# Substitutions in a minibinder directed at bacterial flavodoxin

The starting design was a 66-residue minibinder modelled against bacterial flavodoxin, a small electron-transfer protein. All structures and binding effects described here were computed, and none was measured.

Target sequence: MAKIGLFYGTQTGVTQTIAESIQQEFGGESIVDLNDIANADASDLNAYDYLIIGCPTWNVGELQSDWEGIYDDLDSVNFQGKKVAYFGAGDQVGYSDNFQDAMGILEEKISSLGSQTVGYWPIEGYDFNESKAVRNNQFVGLAIDEDNQPDLTKNRIKTWVSQLKSEFGL

Starting design: RRLTELEKIRVIEQAFELVAEHPGSTYTITLTKDYLILEIKLPNGRTLRFMIEVDDYGNVIVYREQ

The two are predicted to dock like this:
């Protein structure tokens, strides 16, 4: 079974904690490689057929800075044949017009380069106005909100990982 | 970009202006060579998270993590 490459961007550690919980739910480091994008090159994504991409939203709908720094370099990665899942951290109340926009920006970019998006997630249970991460009334990935719904995070991760195990064929 | 010694003082001053806006809070400041990370834990348990840097024009810029 090919390993899953999880690449996340974080300044404050919130997204890193979520990434670690996802890895643990999958069964640990033997199954999921954790990579902080600050310490990686875009070309490192080539090594995996299965990817998980994590990015918190900053300010009013912006990418976390390490992801922003390699955004154009993603053009050099071969995403054909890869299954890619996304997760994000955001605040649906304080930024209801831009909820999870960073996750949506990365999904749009990476899917345009030939990847297959997996891990779509329902918008039910959230209260926001607009998001770049919504396609056909679903999030393109797992939406985490530690500010407004911290009690839901553990079960959301558990459900999403179970879904991904099926979608990755594990 | 890399902070000069004077710019380090400026981002620290900005961080304490933000802290002062939230009486009764605790906070953590982490200063790197390129920016300052500020976390403010409000009395109600919510945490505000900021990155503070200086742009190429010398302006102090505050970013907030959703």
């Amino acid at each position: 079974m090919a390993k899953i490459g999880l690449f996340y961007g974080t300044q404050t550690g919130v997204t890193q904690t979520i990434a670690e919980s996802i890895q643990q739910e999958f069964g640990g480091e033997s199954i999921v490689d954790l990579n902080d994008i600050a310490n990686a090159d875009a070309s490192d994504l080539n090594a995996y057929d299965y990817l998980i991409i994590g990015c918190p939203t900053w300010n009013v709908g912006e990418l976390q800075s390490d992801w922003e720094g390699i955004y154009d370099d993603l053009d050099s990665v071969n995403f054909q044949g890869k299954k890619v899942a996304y997760f994000g951290a955001g605040d649906q109340v304080g930024y209801s017009d831009n909820f999870q926009d960073a996750m949506g920006i990365l999904e749009e970019k990476i899917s345009s380069l030939g990847s297959q998006t997996v891990g779509y997630w329902p918008i039910e249970g959230y209260d926001f106005n607009e998001s770049k991460a919504v396609r056909n009334n679903q999030f393109v990935g797992l939406a985490i909100d530690e500010d407004n719904q911290p009690d839901l995070t553990k079960n959301r991760i558990k459900t999403w990982v179970s879904q991904l195990k099926s979608e990755f064929g594990l | 970009r890399r902070l000069t010694e004077l710019e380090k003082i400026r981002v620290i001053e900005q961080a304490f202006e933000l802290v002062a806006e939230h009486p009764g809070s605790t906070y953590t400041i982490t200063l790197t060579k390129d920016y300052l990370i500020l976390e403010i834990k409000l009395p109600n348990g919510r945490t505000l998270r900021f990155m503070i840097e200086v742009d190429d024009y010398g302006n102090v810029i505050v970013y907030r993590e959703q």

The binder presented its strands and C-terminal tail to a site made largely of target loops. Binder Tyr35, Ile37 and Met51 packed against target Gln11, with Met51 also reaching Trp58. Binder Arg49 lay against target Thr12 and Val14, while Arg46 formed salt bridges with target Asp91 and Asp147.

Near the binder's C terminus, Tyr63 rested on target Trp58 and Asn59, Arg64 hydrogen-bonded through its backbone to Asn59, and Glu65 hydrogen-bonded to Thr12. Binder Gln66 paired its backbone with that of target Thr57. Each mutant was made from, and compared with, the best design so far, termed the working design.

## 1. R49Q, M51Q and E65K

Together, R49Q, M51Q and E65K were predicted to destabilize the complex greatly. No reliable binding arrangement emerged. Binder Arg49 and Met51, on strand 3, and Glu65, in the tail, had collectively covered target Gln11, Thr12, Val14 and Trp58. The mutant removed a positive charge, made a hydrophobic position polar and reversed a negative charge, so the loss could not be assigned to any one substitution.

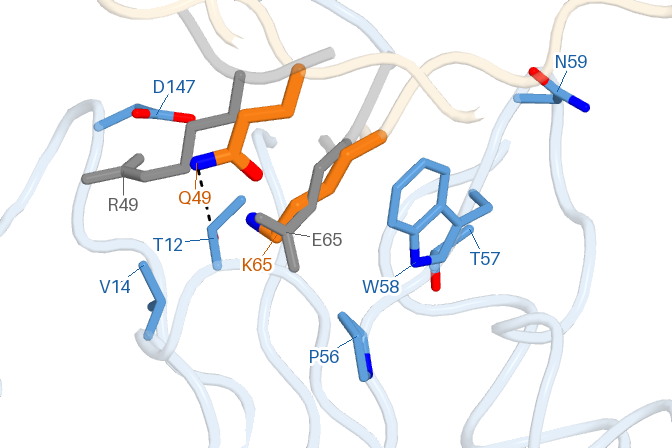
E65K and R49Q near target Thr12, Val14, Trp58 and Asp147, with old side chains in gray, new ones in orange and target residues in blue. Throughout, dashed lines are the polar contacts of just the one model drawn; a bond that most other predictions lack is treated as absent in the text.

## 2. Q66N

The modelled interaction of the Q66N mutant gained strength over the working design. Like glutamine, the terminal asparagine hydrogen-bonded to the backbones of target Thr57 and Asn59 and packed against Thr57, Gly90 and Tyr95, but it also touched Trp58. Elsewhere, binder Arg49 gained a salt bridge to target Asp147, and Arg64 gained packing and a hydrogen bond with target Tyr95. The shorter amide may have let the tail seat more closely. Q66N was carried forward.

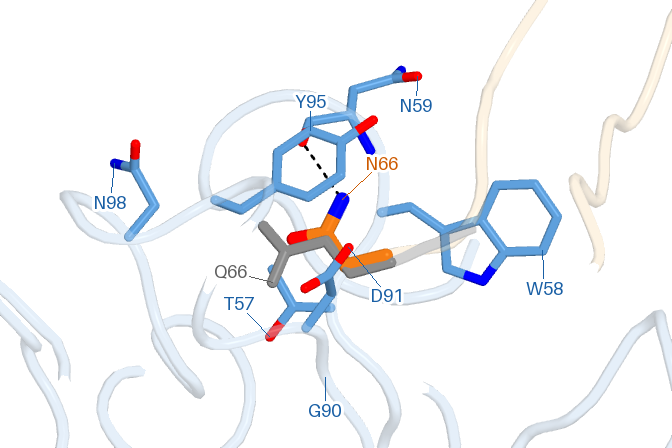
Q66N among target Thr57, Trp58, Asn59, Gly90 and Tyr95.

## 3. E39K

E39K improved predicted binding to the target. On binder strand 2, Glu39 had only grazed target Thr12, whereas lysine packed against it and hydrogen-bonded to its backbone. Lysine can donate a hydrogen bond to a carbonyl, which a charged glutamate cannot, and its positive charge probably also suited this acidic target. E39K joined the working design.

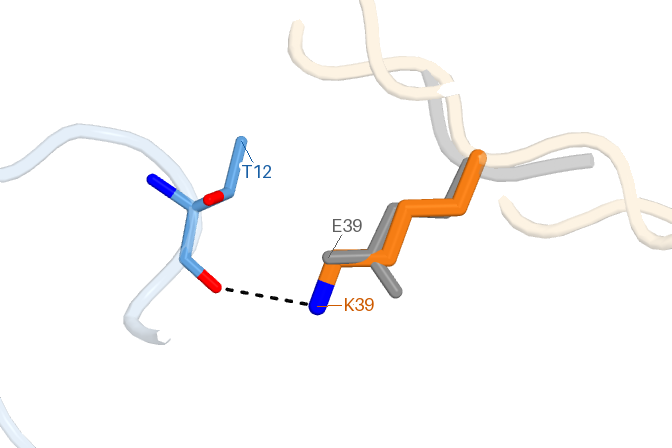
E39K beside target Thr12.

## 4. I52V

With I52V in the binder, computed binding worsened. Neither isoleucine nor the smaller valine at this strand 3 position maintained contact with the target, so the interface contacts did not explain the result. Ile52 was retained.

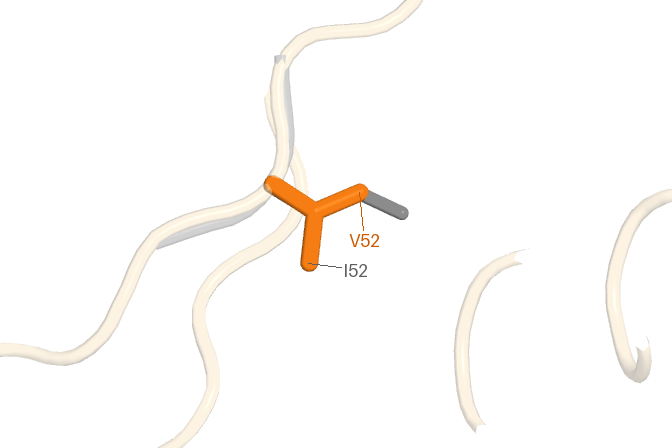
I52V, with no target residue near enough to be drawn.

## 5. R49H, R64K and E65Q

Assessed computationally, the combination of R49H, R64K and E65Q looked like a severe setback. The mutant could not be placed on the target with confidence. It altered the side chains behind the salt bridge to target Asp147 (binder Arg49) and the hydrogen bonds to target Tyr95 (Arg64) and Thr12 (Glu65). Although the substitutions appeared fairly conservative, each changed reach or charge, and their separate effects were unresolved.

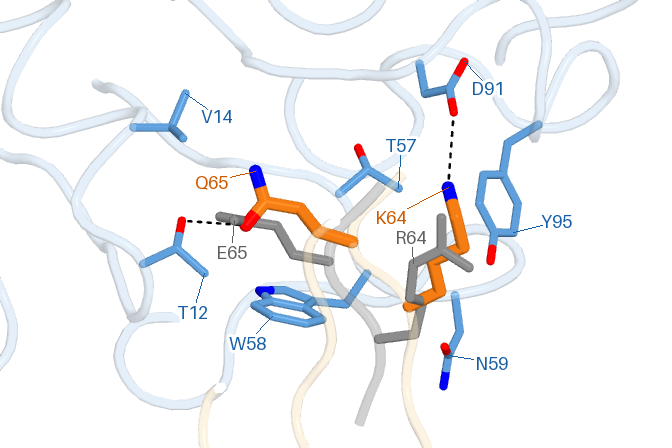
R64K and E65Q near target Thr12, Trp58, Asn59 and Tyr95.

## 6. E65L

The predicted outcome of E65L was a strongly destabilized complex. Binder Glu65 had hydrogen-bonded to target Thr12 while packing against Thr12 and Trp58, and leucine gave no dependable pose. Since leucine offers similar bulk without a polar tip, packing alone seemed insufficient here.

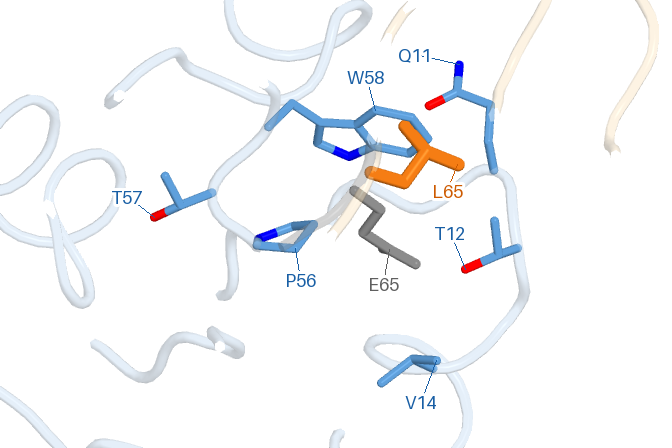
E65L, laid onto the earlier design's pose, near target Gln11, Thr12 and Trp58.

## 7. V62I

The V62I mutant was predicted to interact about as strongly as the working design. Both valine and isoleucine on binder strand 4 merely brushed target Asn59, suggesting that the extra carbon had little to engage. New packing between binder Ile37 and target Thr12 brought no evident benefit, and Val62 was kept.

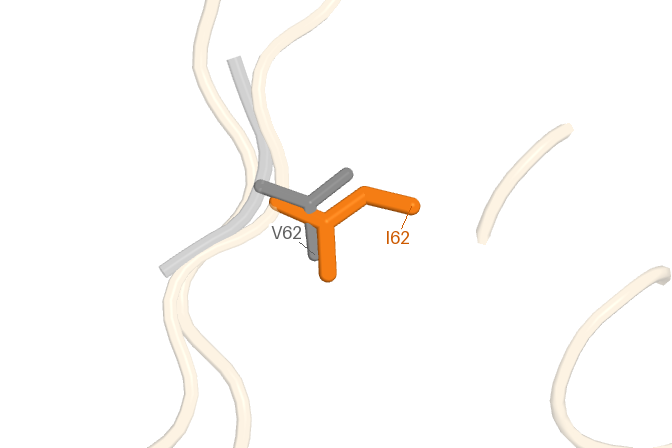
V62I, with no target residue within drawing range.

## 8. E65A

E65A greatly impaired predicted binding. The mutant's position on the target was uncertain. Alanine could neither accept a hydrogen bond from target Thr12 nor offer much surface to Trp58. As a small side chain fared poorly too, crowding was unlikely to be the whole explanation for the leucine result.

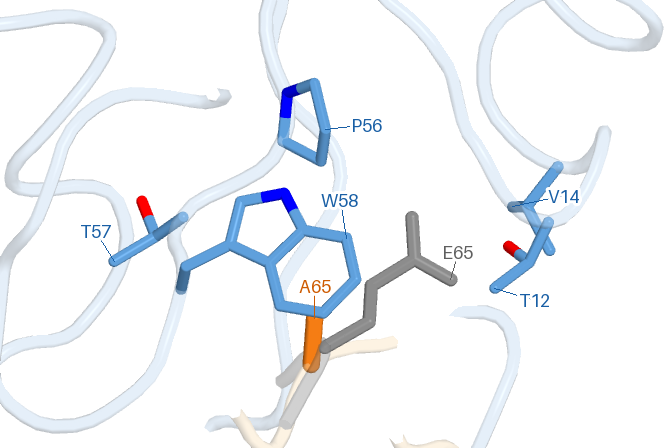
E65A near target Thr12, Pro56 and Trp58.

## 9. R49P

Computed binding was far worse with R49P. Binder Arg49 had packed against target Thr12 and Val14 and paired with Asp147, and the proline mutant yielded no trustworthy arrangement. Proline lacks both the charge and a backbone amide hydrogen, so it may have disturbed strand 3 as well as removing the salt bridge.

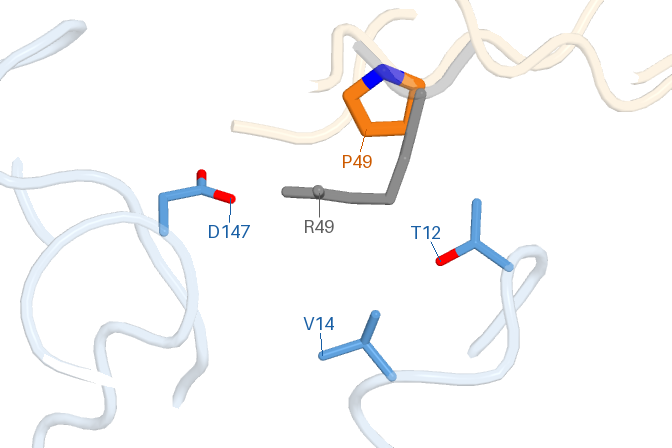
R49P near target Thr12, Val14 and Asp147.

## 10. F50L, I52V and Y63K

In the calculations, F50L, I52V and Y63K together looked like an upgrade. On binder strand 4, Lys63 packed against target Trp58 and Asn59 as tyrosine had, showing that this contact did not need an aromatic ring. On strand 3, Leu50 gave up the marginal contact of phenylalanine with Trp58, and Val52 made no lasting target contact. Binder Glu65 additionally reached target Pro56.

The added positive charge may have helped, but no substitution could be credited individually. All three were carried forward, including I52V, which had been unfavorable alone.

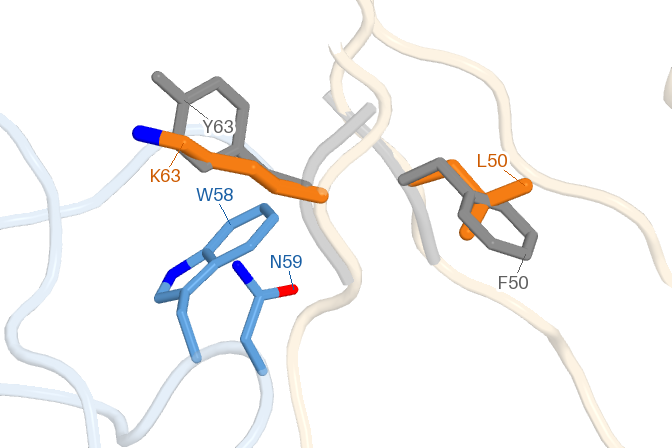
Y63K and F50L near target Trp58 and Asn59.

## 11. R49W

R49W was predicted to destabilize the complex substantially. Tryptophan packed against target Thr12 and Val14 but could not reproduce the arginine's salt bridge to Asp147. Binder Lys39 also lost its packing and hydrogen bond with Thr12, and Arg64 its hydrogen bond to target Tyr95. The bulky ring may thus have shifted the binder besides removing a charge.

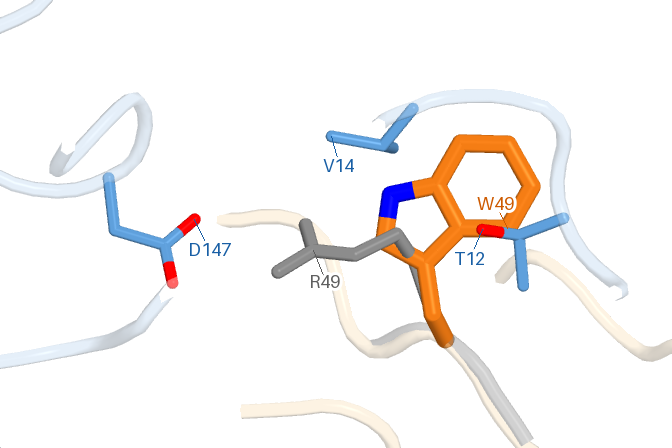
R49W beside target Thr12, Val14 and Asp147.

## 12. E65A

Made in the updated working design, the E65A mutant again lost much of the predicted interaction strength. No credible pose was obtained. Binder Glu65 by then packed against target Pro56 as well as Thr12 and Trp58, and the intervening substitutions had evidently not made it dispensable.

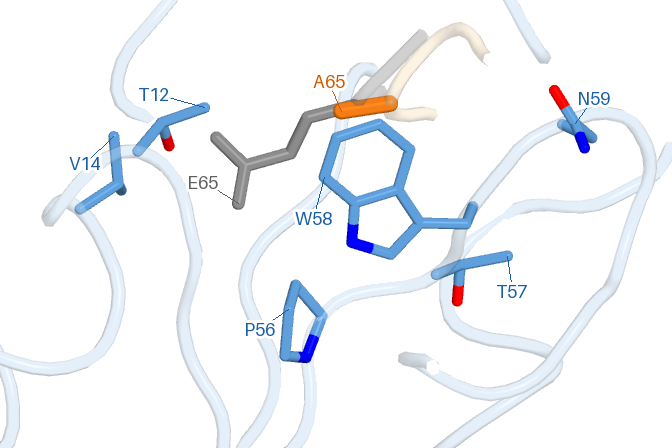
E65A near target Thr12, Pro56, Trp58 and Asn59.

## 13. E65W

E65W severely impaired modelled binding. This mutant also lacked a well-defined placement. Tryptophan offered ample surface but could not accept the hydrogen bond from target Thr12, and may have been too large for the space beside Pro56 and Trp58. Small, medium and large nonpolar replacements had all fared badly, pointing to a need for the carboxylate.

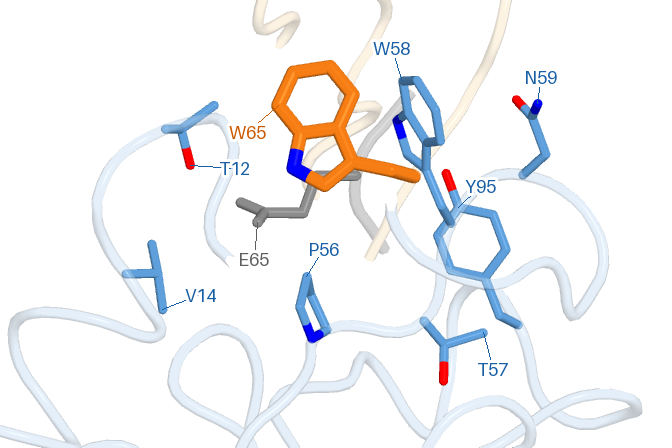
E65W near target Thr12, Pro56 and Trp58.

## 14. R49Y

With R49Y, predicted binding worsened sharply. Tyrosine packed against target Thr12 and Val14, and binder Ile37 gained contact with Thr12. However, the salt bridge to target Asp147 disappeared, as did a hydrogen bond that binder Arg46 had by then formed with target Asn148. As with tryptophan, extra packing apparently could not offset the lost charge pair.

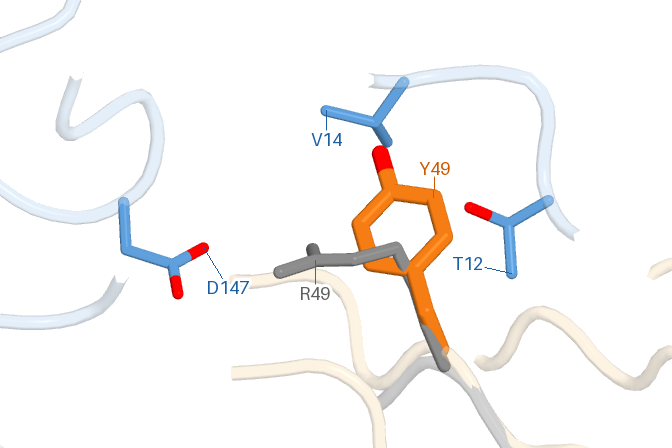
R49Y beside target Thr12, Val14 and Asp147.

## 15. I37M

Evaluated in silico, I37M looked like a major downgrade. Ile37, on binder strand 2, had packed against target Gln11, and methionine left the binding mode unresolved. Branched isoleucine favors strands and presents a compact surface, which the longer, more flexible methionine may not have reproduced.

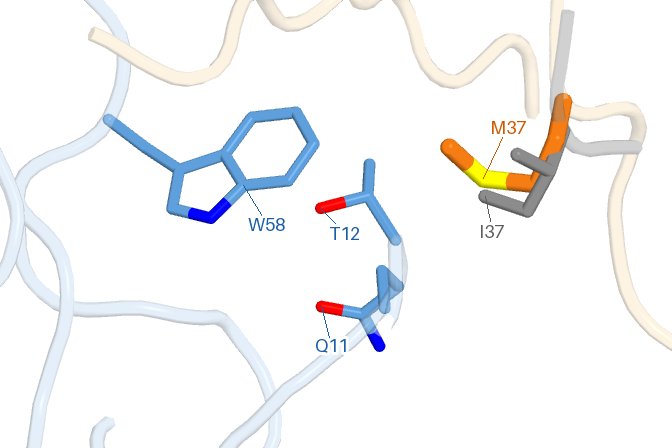
I37M near target Gln11, Thr12 and Trp58.

## 16. R46K, L50F and N66Q

The combination of R46K, L50F and N66Q was predicted to destabilize the complex. Binder Lys46 formed a salt bridge with target Asp91 in place of the arginine's hydrogen bond to Asn148, and Phe50 regained a faint contact with target Trp58. Gln66 preserved the terminal hydrogen bonds but lost packing against Trp58. The result agreed with the earlier preference for asparagine, although it did not isolate that substitution.

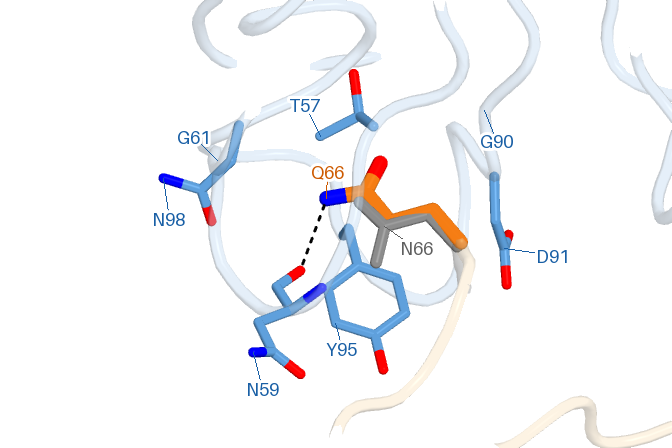
N66Q among target Thr57, Asn59, Gly90 and Tyr95.

## 17. N66E

The modelled interaction of the N66E mutant was far weaker than that of the working design. Glutamate kept the backbone pairing with target Thr57 and added one with Asp91. Its packing moved from Gly90 to Asn59, and its other hydrogen bond from the backbone of Asn59 to that of Gly61. Despite these contacts, a negative side chain near target Asp91 was probably unfavorable, since the similarly sized but neutral glutamine had been better tolerated.

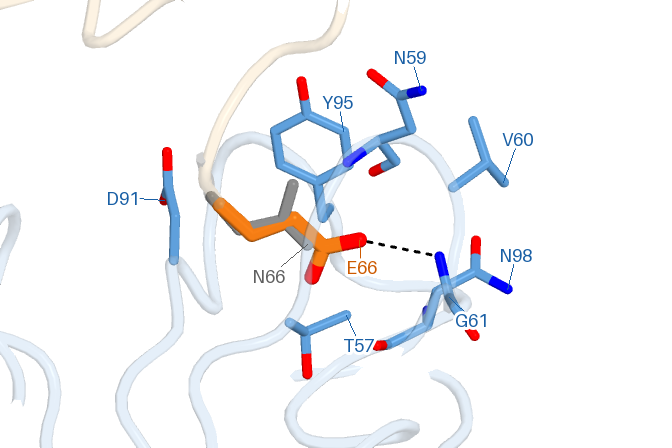
N66E among target Thr57, Asn59, Gly61, Asp91 and Tyr95.

## 18. R49H

R49H, made alone, greatly impaired predicted binding. Histidine only skimmed target Thr12, Val14 and Trp58, whereas arginine had packed against Thr12 and paired with Asp147. Shorter and mostly uncharged at neutral pH, it probably lacked both the reach and the charge for that role.

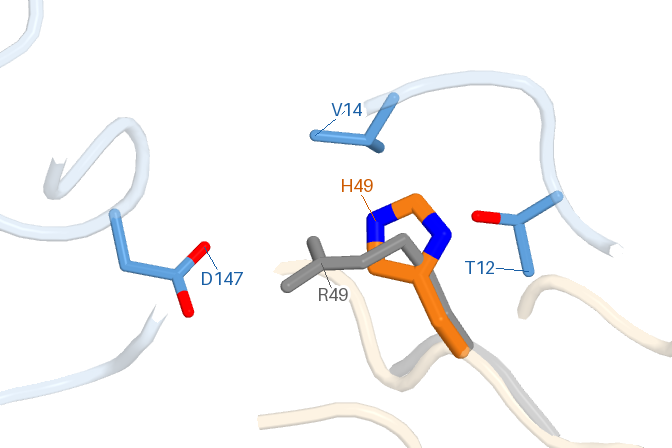
R49H near target Thr12, Val14 and Asp147.

## The final design and what the target favored

The best design overall was mutant 10, which carried E39K, F50L, I52V, Y63K and Q66N. It was predicted to bind far better than the starting design, with a confidently modelled interface.

Final design: RRLTELEKIRVIEQAFELVAEHPGSTYTITLTKDYLILKIKLPNGRTLRLMVEVDDYGNVIVKREN

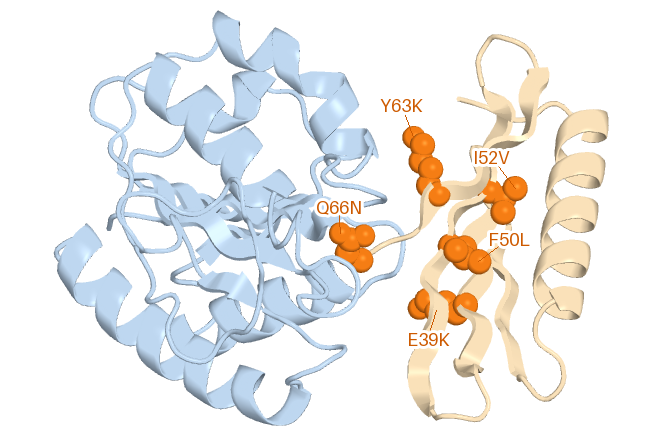
The whole final complex, with the target in pale blue, the binder in pale orange and side chains differing from the start as orange spheres.

The predictions favored specific polar side chains around target Thr12. Binder position 65 called for glutamate, which hydrogen-bonded to Thr12 and packed against Pro56 and Trp58. Position 49 called for the length and charge of arginine to reach target Asp147, and position 39 preferred lysine for bonding to the Thr12 backbone.

In the tail, the predictions favored a short, neutral amide at position 66, fitted among target Thr57, Trp58, Gly90 and Tyr95. Binder Arg64 engaged target Asn59 and Tyr95, Lys63 covered Trp58 and Asn59, and Arg46 bonded to Asn148, though none of these positions was varied alone. Binder Tyr35, Ile37 and Met51 supplied the packing against target Gln11, with branched isoleucine preferred at position 37.

The changes the predictions most disfavored were nonpolar residues at binder position 65, aromatic residues or proline at 49, methionine at 37 and an acidic side chain at 66.